The target is the XisI protein from Cyanobacteriota.

Target sequence: MDTCLKYQSLIKNVLQNQAEYRATIPDGYTCQLVFDDERGQYLVLDMGWNGDKYLHATPIHLSLIEGKVWIHYDDTEDGIATDLMAAGVSQEDIVLGFRHPKIRQHTGFAVA

Starting antibody Fv, numbered sequentially along each chain: VH: QVQLVQSGAEVKKPGSSVKVSCKASGGTYNFPFLSWVRQAPGQGLEWMGGIITVVGTANYAQKFQGRVTITADESTSTAYMELSSLRSEDTAVYYCARIFRVYSRERKSGGYVLNIWGQGTTVTVSS VL: QSALTQPASVSASPGQSITISCTGTSSDVGRYDPDSWYQQHPGKAPKLLIFDVSKRPSGVSHRFSGSKSGNTASLTISGLQAEDEADYYCASDAGIKGTVFGTGTKVTVL

Predicted complex (target, then binder):
């Protein structure tokens, strides 16, 4: 399996686990996945009402760009990079996109 | 929800091999991480090994190293566990189970659980 | 011997509460800290009962509660009912490194 197809599957598995776990939280919110393989964009969305409080958020946003998994937003407690590596994504193929480019070289992940 | 359906019961002679299948269904990404667990009659649960299905990387409990092979076929959403050089003490029910990541604010890191189990496959090893 | 030790059996009458202990030990390959519990009725596959020490999956009765002190996890079943008669296993993480199950406890409802 080529690296692009492999990483697409790994990303989807990791985000499916996130969505399934979030569904176990009794907070009234709906978690939805948006996968666009053509554009390499993968999102977890939380939305809905908890009593009179409304939520619309994108807790996780990943991109697959030229064989690398970019993390654009990640509100998870453990960091989604941990889950990606456990699933088989190499650390050198992960980019912390939410970090300023100048500090990425100090993270142990890819700079681009 | 993902379901795991295992192959049927087997009767085997000592020294032979058995290959148990575990087919995942009911989701877009059916079986990312699987464990194999066995239970001899009247005994407890014993982890045998697991696999990351997309990359094909398998880990084995030390006790089974060299006798067990765990594989997956993505095209059929099916994982396999093969145990060789069977002995009478290998008589057991063999389960596949999905490894599922859970999260905890209290521990600052998540853990894993086996949240979906196959129905089990009885393997009997007798002369 | 398992790195996670449980009592072999516990029994009580309907309506009573019971507590099952699960104590981890150190070994050459690391420490075993129990954080989950599984219920198994005769002839059936195990079912996840408690994760992350004290959390219940959807559909698990609030009569089941978990706690931990040091290397010892505890499962408490309050208001014991006939259908709670089963085997109970504690476990330590089920990830890339595998799962260690406790020795198992048979619960009998008198």
């Amino acid at each position: 399996m080529d690296t692009c197809l492999k990483y697409q599957s790994l990303i989807k598995n990791v985000l499916q686990n996130q969505a399934e776990y979030r569904a176990t939280i009794p907070d009234g919110y709906t978690c939805q996945l948006v996968f666009d393989d053509e554009r390499g964009q993968y999102l977890v969305l939380d939305m809905g009402w908890n009593g009179d409080k409304y939520l619309h958020a994108t807790p996780i946003h990943l991109s697959l760009i030229e064989g690398k998994v970019w993390i654009h937003y990640d509100d998870t407690e453990d960091g989604i990079a941990t889950d990606l590596m456990a699933a088989g994504v190499s650390q050198e193929d992960i980019v912390l996109g939410f970090r300023h480019p100048k500090i990425r070289q100090h993270t142990g992940f890819a700079v681009a | 929800q993902v379901q795991l359906v295992q192959s049927g019961a087997e009767v085997k002679k000592p020294g032979s091999s058995v290959k148990v299948s575990c087919k995942a269904s009911g989701g877009t990404y059916n079986f990312p991480f699987l464990s194999w667990v066995r239970q001899a009659p009247g005994q407890g649960l014993e982890w045998m090994g697991g696999i990351i299905t997309v990359v094909g990387t398998a880990n084995y409990a030390q006790k089974f190293q060299g006798r067990v092979t765990i594989t997956a076929d993505e095209s059929t959403s099916t994982a396999y566990m093969e145990l060789s050089s069977l002995r009478s003490e290998d008589t057991a029910v063999y389960y596949c189970a999905r490894i599922f990541r859970v999260y905890s604010r209290e521990r600052k890191s998540g853990g894993y659980v086996l949240n979906i189990w196959g129905q089990g496959t009885t393997v009997t090893v007798s002369s | 011997q398992s790195a996670l030790t449980q009592p072999a059996s516990v029994s009580a009458s309907p309506g009573q509460s019971i507590t099952i202990s699960c104590t981890g030990t150190s070994s050459d390959v690391g420490r075993y800290d129990p954080d989950s519990w599984y219920q198994q009725h005769p002839g059936k596959a195990p079912k996840l009962l408690i994760f992350d020490v004290s959390k219940r999956p959807s559909g698990v009765s609030h009569r089941f509660s978990g706690s931990k002190s040091g290397n010892t996890a505890s499962l408490t079943i309050s208001g014991l009912q006939a259908e709670d008669e089963a085997d109970y296993y504690c476990a330590s993480d089920a990830g890339i490194k595998g799962t260690v199950f406790g020795t198992g406890t048979k619960v009998t409802v008198l």

All structures and binding effects described here were computed, and none was measured.

The first candidate changed V to A at position H:102 (H: marks the antibody's heavy chain and L: its light chain; target residues have no prefix). This CDR-H3 valine rested against Y21 in a target helix. The mutation was predicted to diminish binding, and the starting design remained the running best. The variant could not be placed reliably on the target, perhaps because alanine's methyl group covered too little of the tyrosine ring.

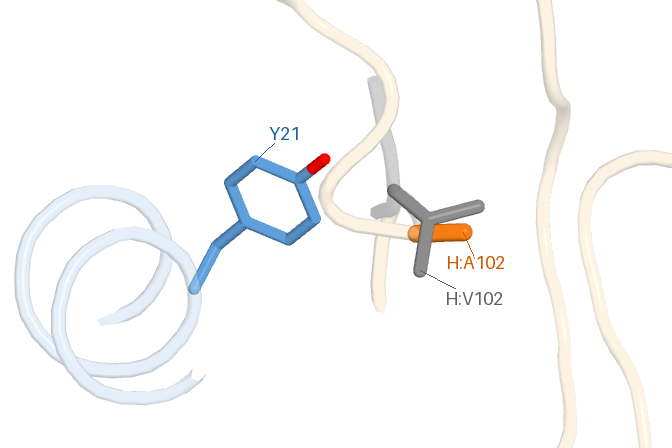
V to A at H:102 near target Y21, with the variant overlaid on the earlier pose, the old side chain in gray, the new one in orange and the target in blue. Only one of the repeated predictions is pictured each time, with dashes for its possible hydrogen bonds; some don't hold up in repeat predictions, and the text doesn't count them.

Next came V to N at position H:55 in CDR-H2, where the valine packed against target K6 and L10. This candidate ranked lower and was dropped. Its pose was uncertain, but a polar amide was plausibly a poor partner for leucine and the hydrocarbon stem of lysine.

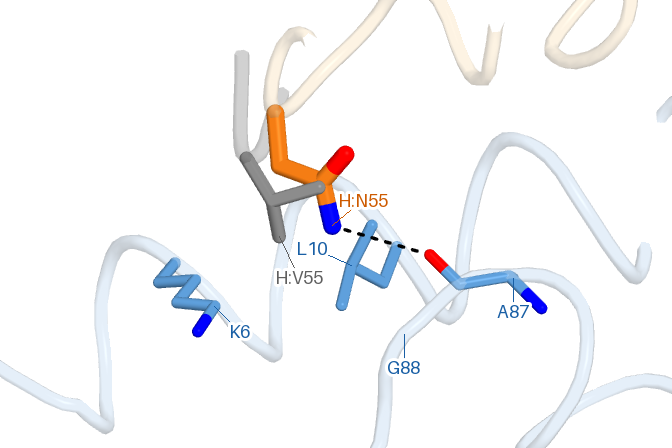
V to N at H:55, with target K6, L10, A87 and G88.

In CDR-H1, H:F33 lay against target A87, and the third candidate changed F to K at that position. By the model, it was less likely to bind and was set aside. No dependable pose emerged. Lysine may have been costly because it brought a charge next to a nonpolar surface.

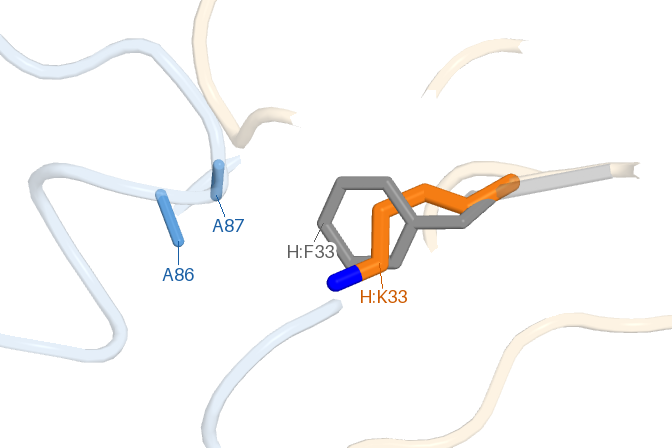
F to K at H:33, overlaid on the earlier pose beside target A86 and A87.

The fourth candidate combined Y to A at position H:29 with S to D at position H:104. The CDR-H1 tyrosine packed against target K12 and F35, while the CDR-H3 serine only grazed E77. The pair was expected to hurt and was not kept. With no trustworthy pose, the cause stayed open: either losing the ring's packing or placing a negative charge near a glutamate could have mattered.

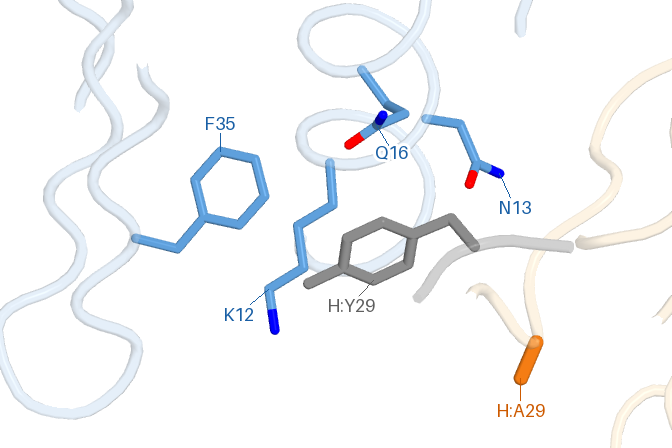
Y to A at H:29, overlaid on the earlier pose among target K12, N13, Q16 and F35.

N to D at position H:115 altered a CDR-H3 residue that just brushed target E20. Predicted binding was about the same, so the starting design stayed in place. The aspartate made no lasting contact, suggesting that this position lay too far toward the edge for its charge to matter much.

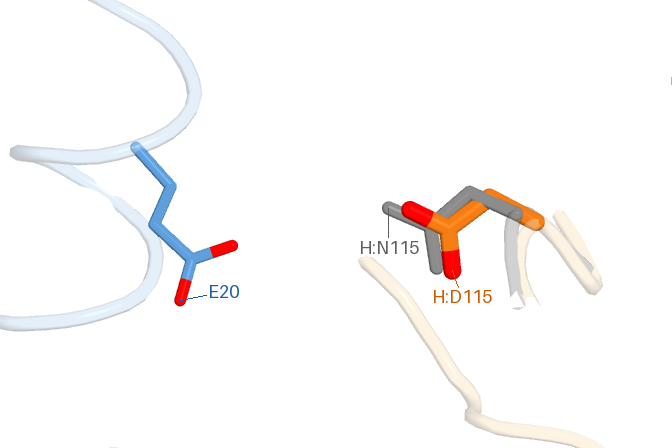
N to D at H:115, with target E20.

Back in CDR-H2, V to R at position H:54 replaced a side chain that packed against target L10. The result was a predicted loss, and the valine stayed. The model found no convincing arrangement for this complex. A long, charged arginine probably suited the leucine less well than a compact hydrophobic group did.

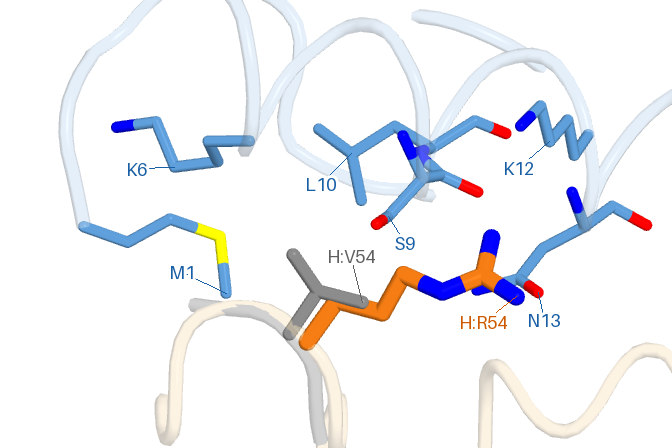
V to R at H:54, overlaid on the earlier pose near target K6, S9, L10 and N13.

The seventh candidate changed N to Y at position H:30, a CDR-H1 site with no consistent target contact. It ranked higher and became the running best. The tyrosine packed against target N13 and Q16, which lie a helical turn apart. Its broad ring likely offered these amide side chains more surface than asparagine could.

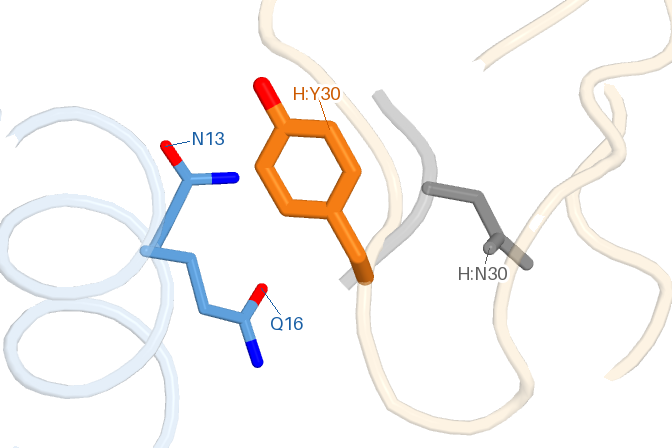
N to Y at H:30, with target N13 and Q16.

On that background, R to K at position H:101 was paired with V to A at position H:102. The arginine formed salt bridges with target D78 and D83, packed against D83 and made a backbone hydrogen bond to N17; the valine touched Y21. This candidate was far less likely to bind, by the model, and was discarded. It had no reliable pose. The alanine had already been unfavorable alone, so the loss could not simply be blamed on lysine.

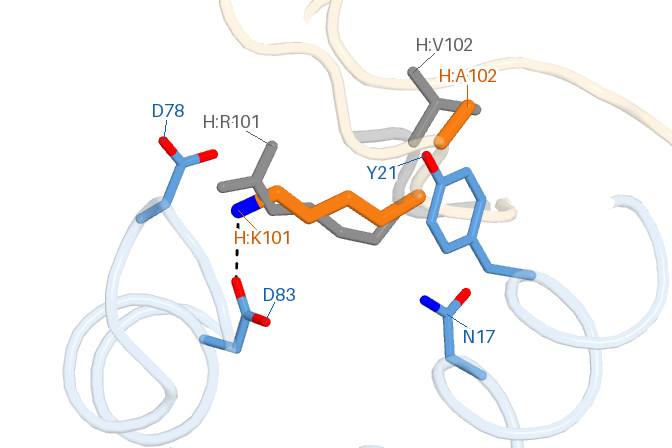
R to K at H:101 and V to A at H:102, with target N17, Y21, D78 and D83.

The ninth candidate joined F to P at position H:33 with I to L at position H:52 in CDR-H2. In the running best, both old residues touched target A87, and the phenylalanine also reached N13. Together the mutations were predicted to boost binding greatly, and both were carried forward. The proline made no steady contact, and the leucine only skimmed A86, A87 and G88. Elsewhere, framework H:E74 gained a hydrogen bond to target S9, and H:G110 a backbone hydrogen bond to D78. The loops may have settled differently on the target, but neither mutation could be credited alone.

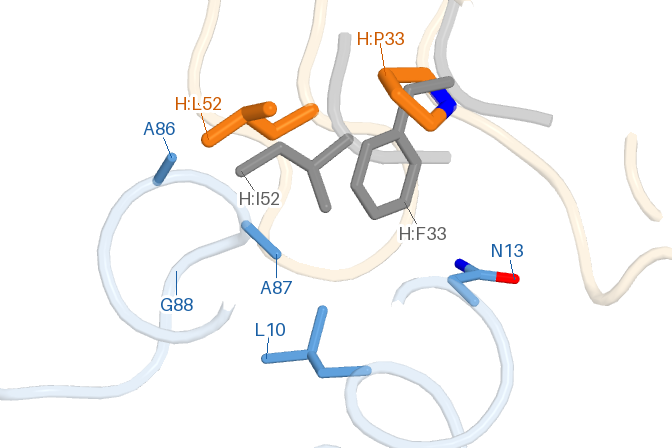
F to P at H:33 and I to L at H:52, with target L10, N13, A86, A87 and G88.

R to K at position H:101 then returned, alongside N to D at position H:115. The arginine still bonded to target N17, D78 and D83, whereas the asparagine was out of steady contact. The combination gave a predicted gain and became the running best. Lysine kept the backbone hydrogen bond to N17 and the salt bridge to D83 but lost the one to D78, and the aspartate remained unengaged. These contacts did not explain the gain. The aspartate's earlier neutrality pointed toward lysine, although the background had since changed.

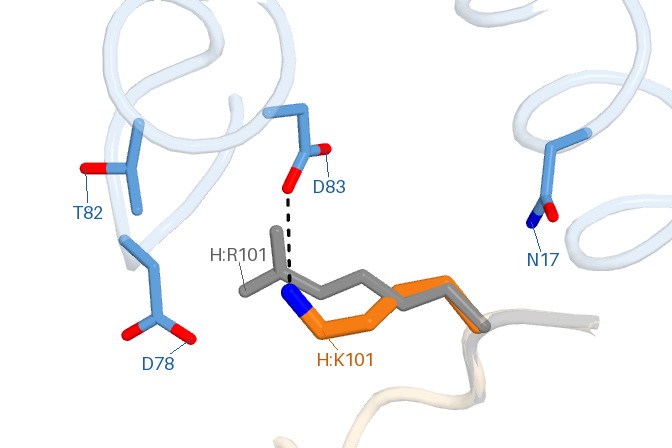
R to K at H:101, with target N17, D78, T82 and D83.

The eleventh candidate made Y to W at position H:112 in CDR-H3 and F to Y at framework position L:51. The tyrosine lightly touched target A86, and the phenylalanine had no regular contact by this stage. It ranked lower, and neither mutation was retained. Tryptophan packed against A86 and the new tyrosine grazed Y21, so the added contact did not account for the result. The larger rings may have crowded their neighbors.

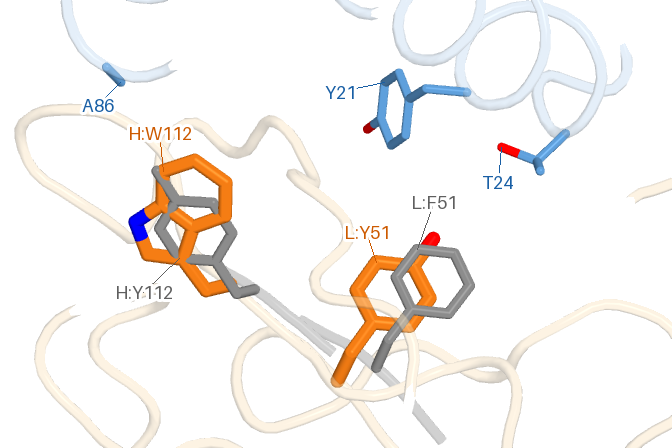
Y to W at H:112 and F to Y at L:51, with target Y21, T24 and A86.

Y to F at position H:29 was tried with R to K at position H:98. The tyrosine lay against target K12 and F35, and the CDR-H3 arginine formed a salt bridge with E20. A large predicted loss followed, leaving the running best unchanged. Lysine preserved the bridge and L:F51 picked up packing against target T24, but H:F29 had no stable contact. The tyrosine hydroxyl may have helped seat the ring, though the shorter reach of lysine could also have contributed.

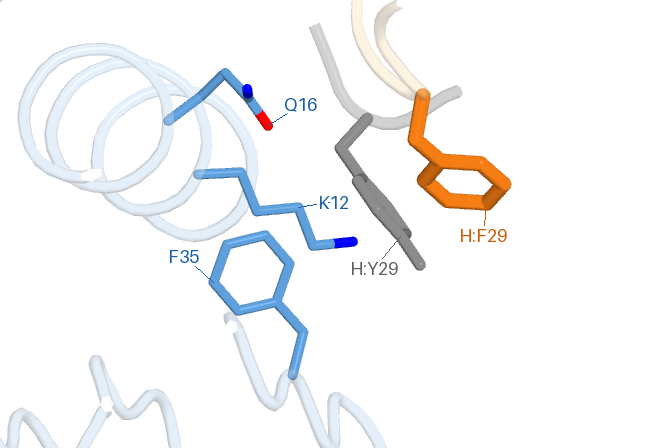
Y to F at H:29, with target K12, Q16 and F35.

Another candidate changed K to Y at position H:101 and R to P at position H:105, both in CDR-H3. The lysine bonded to target N17 and D83, while the arginine by now only brushed E77. These mutations were expected to hurt badly and were rejected. The pose was unresolved. Tyrosine could not supply a positive charge for D83, and proline may have distorted the loop.

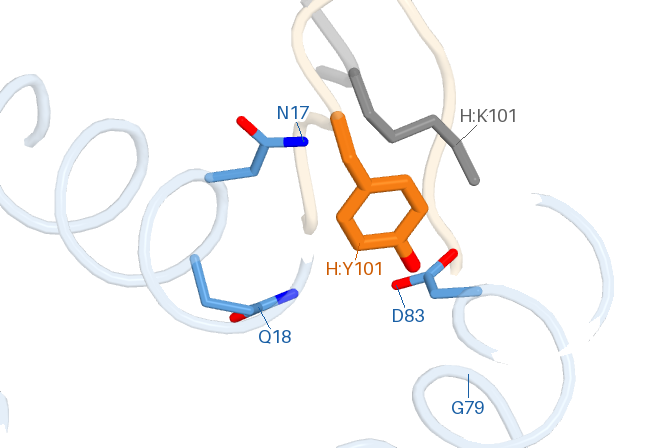
K to Y at H:101, with target N17, Q18, G79 and D83.

The fourteenth candidate reversed an earlier mutation, with Y to N at position H:30, and added F to G at position L:51. The tyrosine packed against target N13 and Q16; the phenylalanine had no steady partner on the target. This candidate ranked lower and was not adopted. Asparagine still touched N13 and Q16, and glycine made no lasting contact. The smaller residue at H:30 may have packed less fully, or glycine may have loosened the framework.

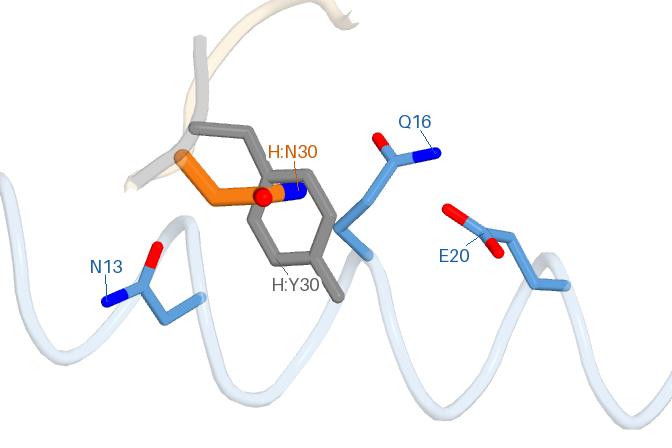
Y to N at H:30, with target N13, Q16 and E20.

The best design overall was the tenth candidate, carrying H:Y30, H:P33, H:L52, H:K101 and H:D115. It ranked far higher than the start and had a confidently predicted interface.

Final sequence: VH: QVQLVQSGAEVKKPGSSVKVSCKASGGTYYFPPLSWVRQAPGQGLEWMGGILTVVGTANYAQKFQGRVTITADESTSTAYMELSSLRSEDTAVYYCARIFKVYSRERKSGGYVLDIWGQGTTVTVSS VL: QSALTQPASVSASPGQSITISCTGTSSDVGRYDPDSWYQQHPGKAPKLLIFDVSKRPSGVSHRFSGSKSGNTASLTISGLQAEDEADYYCASDAGIKGTVFGTGTKVTVL

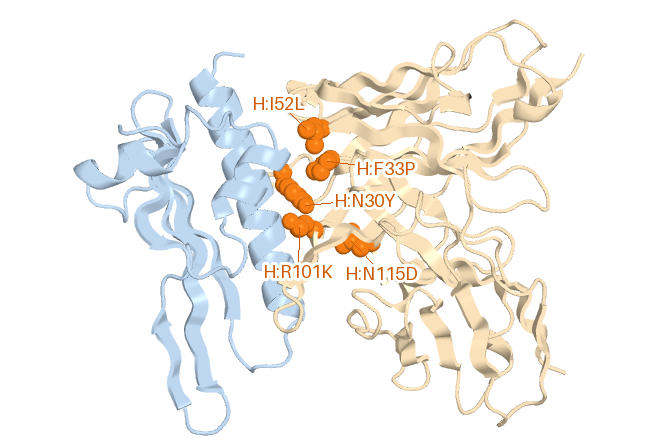
The final complex, with the target in pale blue, the binder in pale orange and the side chains that differ from the start as orange spheres.

Overall, the predictions favored a binder that covered the target helix from S9 to Y21 and reached across to D83. They favored tyrosine at H:29 against K12 and F35, tyrosine at H:30 against N13 and Q16, and compact hydrophobic residues at H:54 and H:55 over L10. In CDR-H3, the preferred design set positive charges at H:98 and H:101 opposite E20 and D83. It surrounded Y21 with H:F100, H:V102 and H:Y103, the last also hydrogen bonding to Q18 and D83, although the two aromatic positions were never varied. Proline at H:33 and leucine at H:52 were favored as a pair despite little direct contact.

The predictions argued against polar or charged replacements beside L10, lysine at H:33 and a smaller side chain at H:102. Replacing H:Y29, removing the charge at H:101 and enlarging H:112 were also disfavored, though each was seen only in combination with another mutation.